# Designing a minibinder for a Bacillaceae DUF6434 domain-containing protein

Target sequence: MRPALTKDIHVQTFKDYYWLKEELQLFCKQNGIRTSGSKLELTDRIETFLRTGEVKKPIRKRSGTKKAKTKDELSLDTVITENHRCSQHVRAFFKTFIPNFHFSTYIQNYFKENVGNTYHDVVQAWYEEGE

Starting binder: GANILAYLSKNGRNTITVVVYDASERESRKIRDYLEAFENGVRVSSRPRSRGIVLERTFVEDEDETADFIVEDLRYYGSNDVIRVR

Predicted complex (target, then binder):
Amino acid sequence: MRPALTKDIHVQTFKDYYWLKEELQLFCKQNGIRTSGSKLELTDRIETFLRTGEVKKPIRKRSGTKKAKTKDELSLDTVITENHRCSQHVRAFFKTFIPNFHFSTYIQNYFKENVGNTYHDVVQAWYEEGE
Amino acid sequence: GANILAYLSKNGRNTITVVVYDASERESRKIRDYLEAFENGVRVSSRPRSRGIVLERTFVEDEDETADFIVEDLRYYGSNDVIRVR
Repeated sequence: MRPALTKDIHVQTFKDYYWLKEELQLFCKQNGIRTSGSKLELTDRIETFLRTGEVKKPIRKRSGTKKAKTKDELSLDTVITENHRCSQHVRAFFKTFIPNFHFSTYIQNYFKENVGNTYHDVVQAWYEEGE
Repeated sequence: GANILAYLSKNGRNTITVVVYDASERESRKIRDYLEAFENGVRVSSRPRSRGIVLERTFVEDEDETADFIVEDLRYYGSNDVIRVR
């Protein structure tokens, strides 16, 4: 079992485990560390923090460019297109309706074979296959 | 059931390496099929090892979160013992 990501974790232990980007961001937020950037950048900042105990002052975020530019908003009426991708954006949407959702082979094939159906139909297909 | 170790590689590319061991051929095939089903025909390379199979998938785009949810989803196919960044 993976240890908790807290400020008391040993640096080498932190480096030995895989952390989700969301977890790295939460750790940074809780400890005053800049939360922007890739997992590599977040990991470097956390590693430095764990080694030194110091937090560099947050840089004025001139980044202005939030990545969170709004992609197409998803809803149960969203239509499956040929351009569908099994992305984190889509995964997160379905997890609001299906707590244990994952892109099983069945669901991935459903998206490929049912272009024109809606995301509501995907939710129904999940529960029909899962029971 | 299958035991799974997954590694994320950052060597100028985003590659997840999945070591599957103590698995039947059927269990290993399910994991391969899962990895191969992502995004438009990106194929998973595979090679045998003494106790299992190594599967590698390279992501076409540099998207941190894709590897994250693949790692979470692998829990539906077997146990994960240790996940490391290389």

All structures and binding outcomes here are computed predictions, not measurements.

## Phe38Ser, Tyr77Thr and Ile83Leu

The first mutant changes binder loop residues Phe38 and Ile83, along with Tyr77 in helix 2. The starting design cannot be placed reliably on the target, so their contacts are unknown. When you put these substitutions into the binder, predicted affinity falls. The mutant cannot be placed either, which leaves the drop unexplained, and the starting design stays.

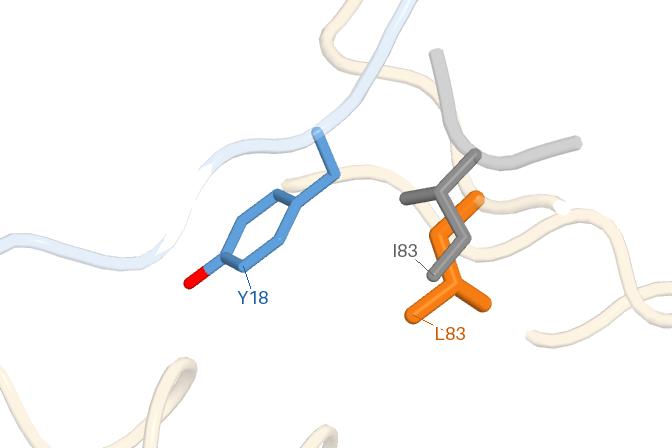
Ile83Leu near target Tyr18, with the old side chain gray, the new one orange and target residues blue. Dashes in these pictures mark polar contacts in a single prediction; the text goes by what most predictions agree on, which may be fewer bonds.

## Arg75Leu

Leucine removes a positive charge from helix 2 of the starting design, at a position whose partners are unknown. Arg75Leu on this target: a predicted impairment. The binding mode remains uncertain, so contacts offer no reason, and arginine is kept.

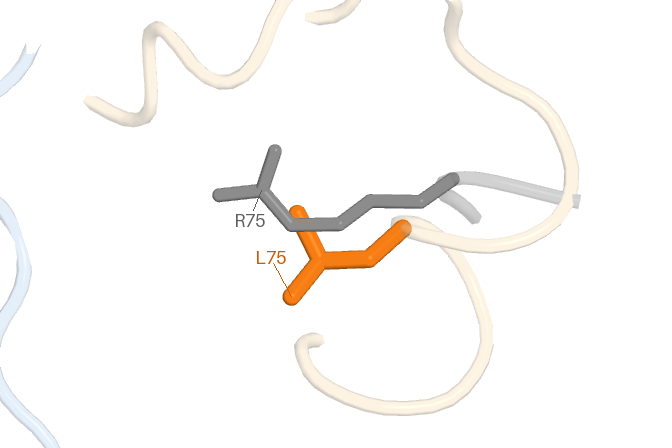
Arg75Leu, with no target residue close enough to draw.

## Phe69Met

Binder Phe69, also in helix 2 and without known partners, becomes the more flexible methionine. Phe69Met leaves a stronger predicted binder, now the best design so far. A defined complex appears, in which Met69 nestles against target Cys86, Ser87, Gln88 and Phe103 and its backbone hydrogen-bonds to target Arg91. Flexibility may help the side chain settle into this patch.

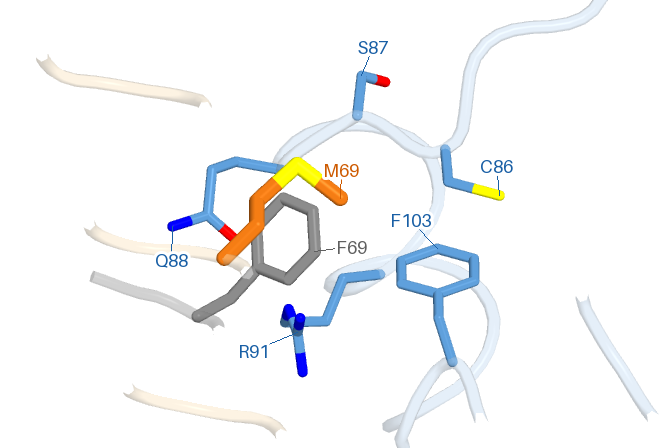
Phe69Met with target Cys86, Ser87, Gln88, Arg91 and Phe103.

## Glu39Tyr, Asn40Arg and Tyr76Ser

In a binder loop, Glu39 lies against target Arg85 and hydrogen-bonds to the backbone of target Cys86, while Asn40 grazes that arginine. Tyr76 in helix 2 rests on target Asn100 and His102. With all three substitutions in place, modelled affinity falls, and the mutant is dropped.

The binder shifts, none of the new residues holds a contact, and helix 1 loses its links to target Thr105 and Lys112. Losing the tyrosine ring or the acid beside Arg85 could be responsible.

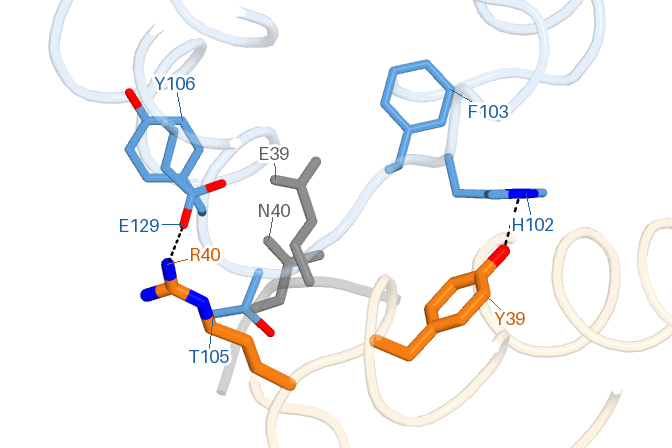
Glu39Tyr and Asn40Arg, the old binder laid onto the new pose, with target His102, Phe103, Thr105, Tyr106 and Glu129.

## Tyr34Leu, Glu61Ala and Glu72Trp

The backbone of binder Tyr34, in helix 1, hydrogen-bonds to target Thr105. Loop residue Glu61 forms a salt bridge with target Arg85. Glu72 in helix 2 forms one with target Arg91 and also contacts target Leu20 and Gln88. The computed verdict on this trio is a large impairment, so it is discarded. No reliable complex remains, plausibly because the acids that paired with the target's arginines are gone.

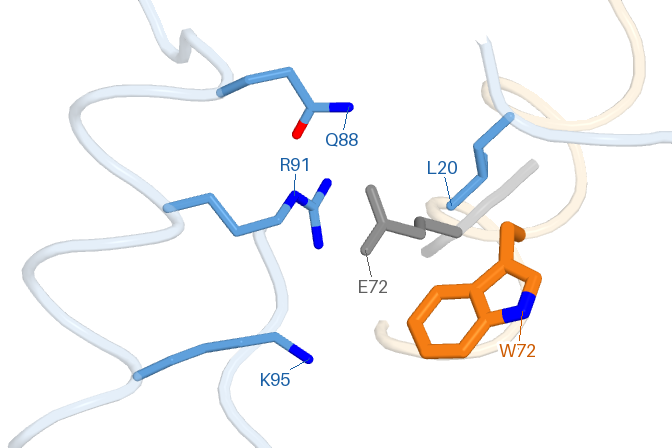
Glu72Trp, laid onto the earlier design's pose, with target Leu20, Gln88, Arg91 and Lys95.

## Phe38Met, Asn40Arg and Arg84Lys

All three sites lie in binder loops. Phe38 leans on target Gln108 and bonds to it through the backbone, Asn40 brushes target Arg85, and Arg84 skims target Asp16, Tyr17 and Tyr18. These substitutions leave a binder predicted to be stronger, and all are carried forward.

Met38 keeps the backbone bond and Lys84 settles against target Asp16, while Arg40 finds no lasting partner and binder Glu39 loses its bond to target Cys86. Lysine may suit the acidic Asp16, but no mutant tests it alone.

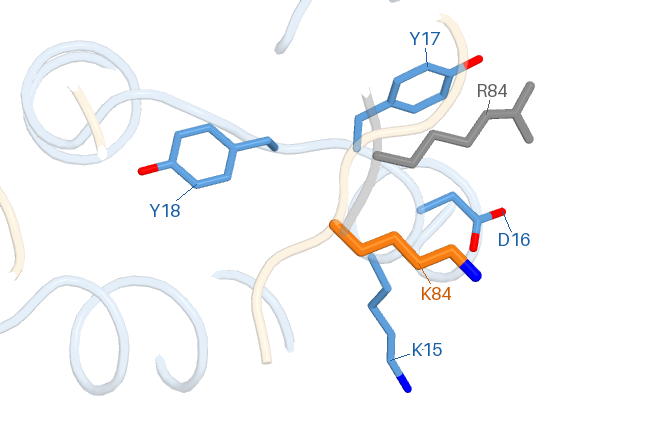
Arg84Lys with target Lys15, Asp16, Tyr17 and Tyr18.

## Val71Pro, Asp73Asn and Lys84Tyr

In binder helix 2, Val71 touches target Tyr18, while Asp73 forms a salt bridge with target Arg91 and hydrogen-bonds to the backbone of target Phe103. Loop residue Lys84 sits against target Asp16. When you make these substitutions, expected affinity falls sharply, and the mutant is rejected. Its placement becomes uncertain. Proline probably disrupts the helix, and asparagine cannot supply the charge that suited Arg91.

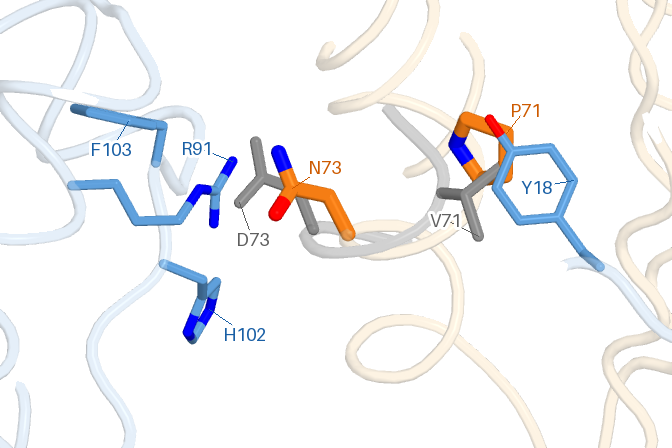
Asp73Asn and Val71Pro, laid onto the earlier design's pose, with target Tyr18, Arg91, His102 and Phe103.

## Ala6Phe, Glu65Gln and Arg75Trp

Binder Ala6 in strand 1 has no regular target partner. Loop residue Glu65 pairs with target Arg85 and hydrogen-bonds to the backbone of target Gln88, and Arg75 lies near the like-charged target Arg2. This combination on the target: a large predicted impairment, and it is not kept.

Gln65 only grazes target Gln88, neither new ring engages the target, and binder Lys84 leaves target Asp16. The lost salt bridge may matter in this pose, as may the added bulk.

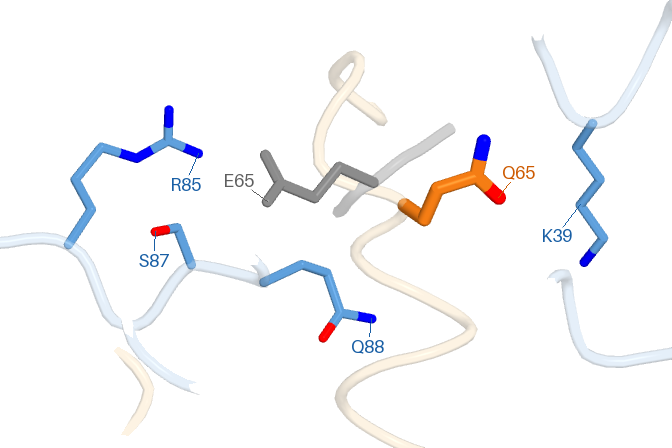
Glu65Gln with target Lys39, Arg85, Ser87 and Gln88.

## Ala37Tyr, Met69Glu and Tyr76Leu

Binder Ala37 in helix 1 fits against target Thr105 and Gln108, with a backbone bond to target Lys112. Met69 covers the patch around target Phe103, and Tyr76 lies on target Asn100 and His102. The substitutions leave a far weaker binder in the prediction, and none is retained. The complex is no longer well defined. Crowding at 37, a charge against Phe103 and the missing ring at 76 are all possible causes.

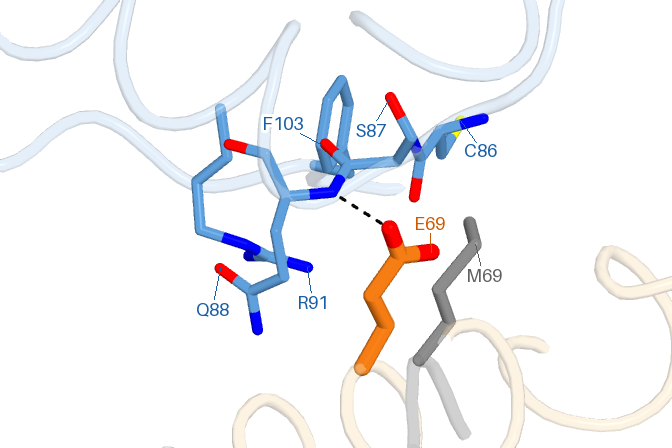
Met69Glu with target Cys86, Ser87, Gln88, Arg91 and Phe103.

## Asp64Asn

Binder loop residue Asp64 forms a salt bridge with target Lys21 and hydrogen-bonds to the backbone of target Lys39. When you put asparagine here, predicted affinity falls, so aspartate stays. Asn64 holds no contact, and binder Asp68 loses its grip on target Tyr18, Leu20 and Lys21. Since the two side chains are similar in size, the negative charge is probably what secures this loop near the lysines.

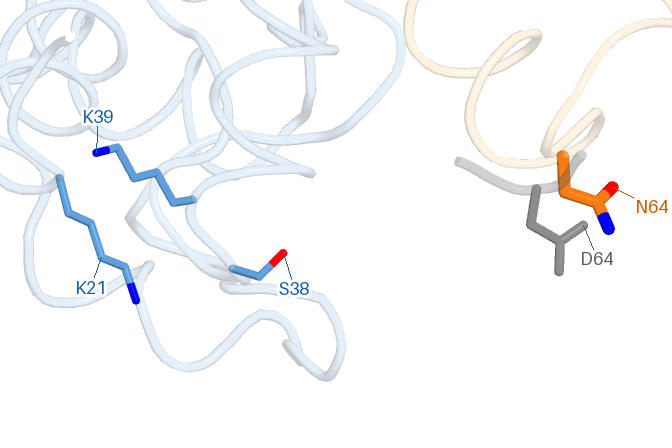
Asp64Asn with target Lys21, Ser38 and Lys39.

## Lys30Gln, Glu65Phe and Met69Phe

Binder Lys30 in helix 1 just reaches target Thr105, Glu65 engages target Arg85 and Gln88, and Met69 occupies the patch beside target Phe103. The modelled result is an improvement, making this the best design so far.

The binder shifts. Phe69 keeps methionine's contacts and also presses on target Arg91, Gln30 remains marginal, and Phe65 has no stable partner. Binder Lys10 gains a hydrogen bond to the backbone of target Lys15 and Glu61 gains one to target Tyr18, while Asp64 leaves target Lys21 and Lys39. The Glu65 salt bridge is thus dispensable in this pose. Phenylalanine was also the starting residue at 69, so its value seems to depend on its surroundings.

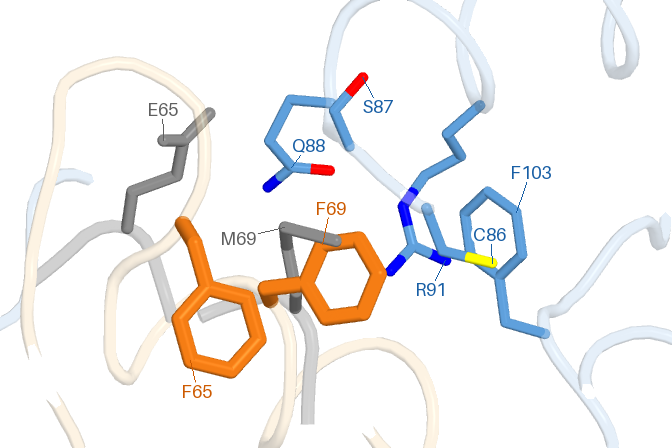
Met69Phe and Glu65Phe, the old binder laid onto the new pose, with target Cys86, Ser87, Gln88, Arg91 and Phe103.

## Leu8Phe

Binder Leu8 in strand 1 touches both Tyr18 and Leu20 of the target. Leu8Phe leaves a weaker predicted binder, and leucine is kept. The ring still meets Tyr18 but loses Leu20, suggesting that a branched aliphatic side chain spans this hydrophobic pair better.

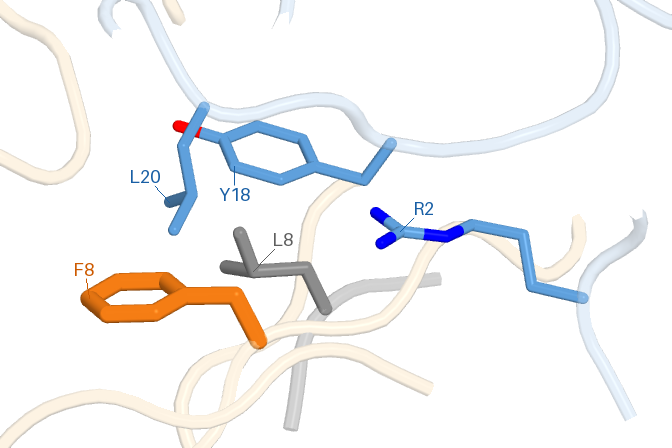
Leu8Phe with target Arg2, Tyr18 and Leu20.

## Val85Pro

Val85, in the binder's C-terminal loop, rests against target Leu20. When you replace it with proline, computed affinity falls steeply, and the mutant is set aside. Pro85 lies instead on target Met1, Arg2 and Tyr17, and binder Thr66 picks up target Lys39. Proline's constrained backbone probably redirects the tail, and the new contacts do not appear to make up for leaving Leu20.

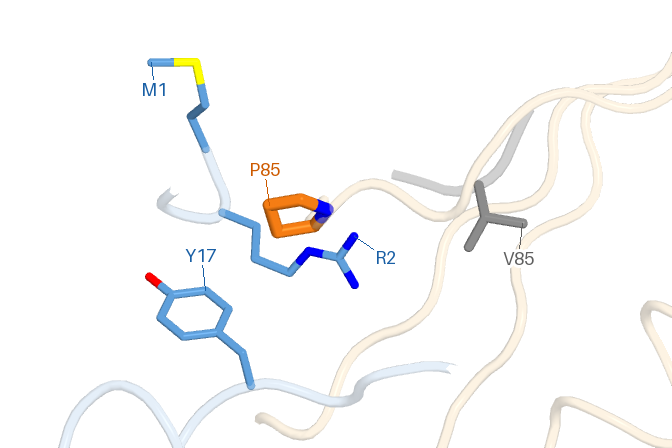
Val85Pro, the old binder laid onto the new pose, with target Met1, Arg2 and Tyr17.

## Tyr76Thr

Binder Tyr76 reaches from helix 2 to target Asn100 and His102. Tyr76Thr on the target: a large predicted impairment, so tyrosine stays. Threonine touches only His102. Binder Phe69 also loses target Cys86 and Ser87, and Ala37 loses its bond to target Lys112. The large ring likely helps seat both helices.

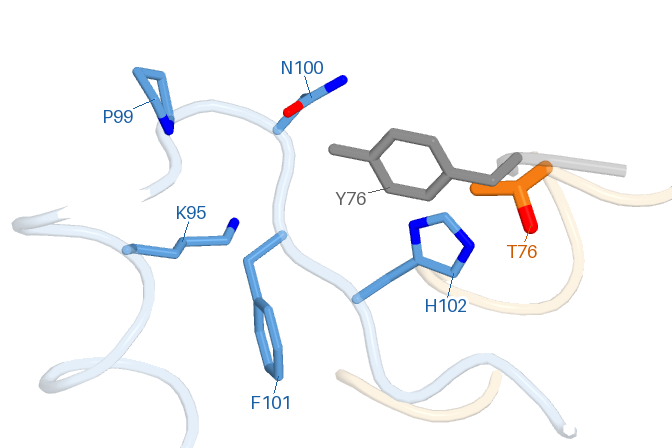
Tyr76Thr with target Lys95, Pro99, Asn100, Phe101 and His102.

## Ala37Thr, Arg57Phe and Phe69Met

Binder Ala37 contacts target Gln108 and Lys112, Arg57 in strand 4 has no consistent partner, and Phe69 spans the patch from target Cys86 to Phe103. These substitutions leave a binder predicted to be much weaker, and they are discarded.

Thr37 preserves alanine's contacts and Phe57 makes none, but Met69 retains only target Gln88 and Arg91. Backbone bonds to target Tyr18, Gln88 and Thr105 disappear, despite some new contacts elsewhere. Methionine may fill this patch less well in the shifted pose, though its effect is not isolated.

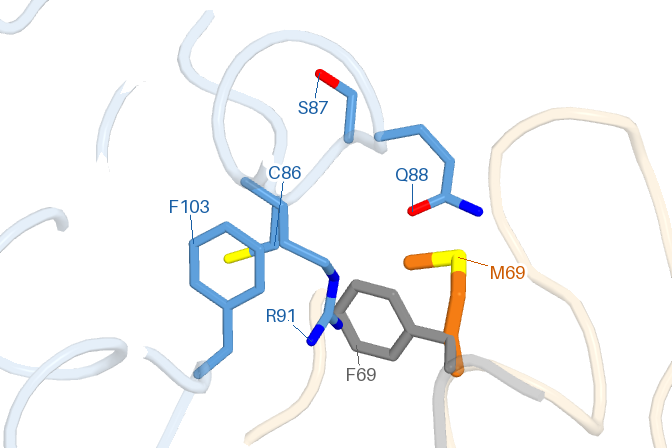
Phe69Met with target Cys86, Ser87, Gln88, Arg91 and Phe103.

## Ala37Leu, Glu61Gln and Val85Phe

Binder Ala37 sits close to target Gln108 and Lys112, Glu61 hydrogen-bonds to target Tyr18, and Val85 touches target Leu20. When you introduce all three substitutions, expected affinity drops greatly, and the best design so far stands. The mutant has no dependable placement. Larger side chains at 37 and 85 may crowd the target, and the lost charge at 61 could contribute.

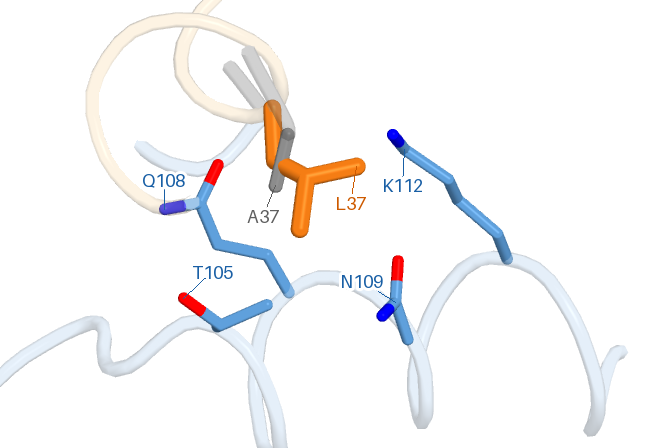
Ala37Leu, laid onto the earlier design's pose, with target Thr105, Gln108, Asn109 and Lys112.

## Leu8Phe, Ala37Phe and Tyr76Phe

Phenylalanine replaces binder Leu8 (against target Tyr18 and Leu20), Ala37 (against target Gln108 and Lys112) and Tyr76 (against target Asn100 and His102). The predicted effect is a large impairment, and the mutant is dropped.

Phe8 again misses Leu20, while Phe76 keeps tyrosine's partners. Phe37 touches target Thr105 and Gln108 but loses the backbone bond to Lys112, and binder Tyr34 loses its bond to Thr105. Leu8Phe was unfavorable alone, and bulk at 37 may add to the cost by displacing helix 1.

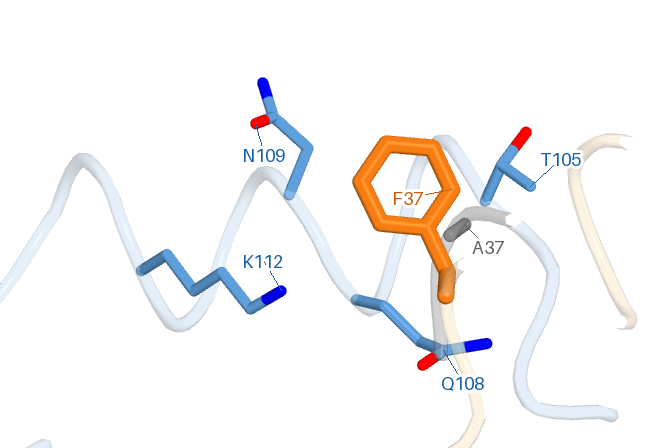
Ala37Phe with target Thr105, Gln108, Asn109 and Lys112.

## Leu5Asp

Binder Leu5 in strand 1 makes no persistent contact with the target. Leu5Asp leaves a stronger predicted binder and becomes the best design so far. Asp5 does not engage the target either, and the only new feature is binder Asp68 approaching the like-charged target Glu22. The contacts do not explain the gain.

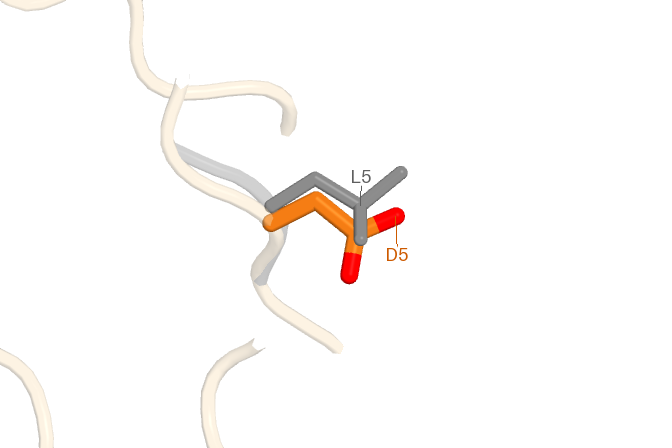
Leu5Asp, with no target residue close enough to draw.

## Ala37Thr, Thr66Asp and Phe69Met

Binder Ala37 meets target Gln108 and Lys112, loop residue Thr66 brushes target Tyr18 and Lys39, and Phe69 fills the patch beside target Phe103. When you put these substitutions into the binder, modelled affinity falls sharply, and they are not kept.

Thr37 adds target Thr105, Asp66 stays peripheral, and Met69 loses target Cys86. Binder Asp68 trades its bond to target Glu22 for a salt bridge with target Lys39, and Arg40 leaves target Arg85. Both mutants combining Ala37Thr with Phe69Met fare badly, so either substitution may be responsible.

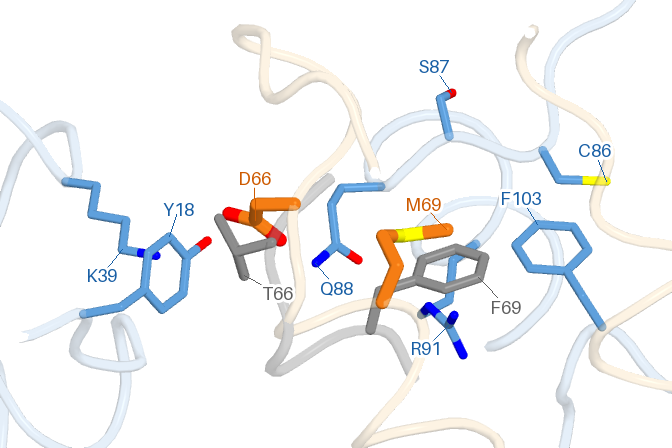
Phe69Met and Thr66Asp with target Tyr18, Lys39, Cys86, Ser87, Gln88, Arg91 and Phe103.

## The best design and what the target favors

The best design overall carries Leu5Asp, Lys30Gln, Phe38Met, Asn40Arg, Glu65Phe and Arg84Lys, with position 69 back at phenylalanine. It is predicted to bind far better than the starting design, through a well-defined interface.

Final sequence: GANIDAYLSKNGRNTITVVVYDASERESRQIRDYLEAMERGVRVSSRPRSRGIVLERTFVEDEDFTADFIVEDLRYYGSNDVIKVR

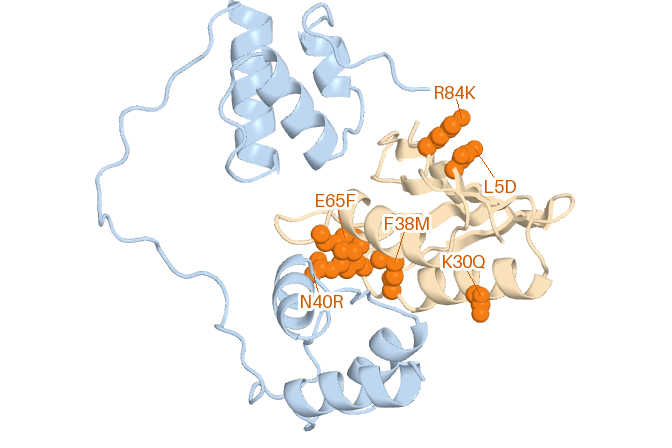
The final complex, with the target pale blue, the binder pale orange and side chains that differ from the start as orange spheres.

The predictions favor a binder whose helix 2 carries the center of the interface. Position 69 suits a large hydrophobic side chain, here phenylalanine, against target Cys86, Ser87, Gln88, Arg91 and Phe103. Acids at 72 and 73 pair with target Arg91, Arg75 pairs with target Glu22, and an aromatic ring at 76 covers target Asn100 and His102.

Around this center, the predictions favor binder Leu8 and Val85 on the hydrophobic surface at target Leu20, with Leu8 also reaching target Tyr18. Acidic loop residues complement the target's lysines: in the final pose, binder Glu61 pairs with target Lys39 and Asp64 with target Lys71. Helix 1 makes backbone bonds to target Thr105, Gln108 and Lys112, and appears to prefer a small alanine at 37.

The clearest things to avoid, each unfavorable alone in the predictions, are phenylalanine at 8, asparagine at 64, leucine at 75, threonine at 76 and proline at 85. Enlarging Ala37 or removing the charge at 72 or 73 also looks risky, though these were tested only alongside other substitutions.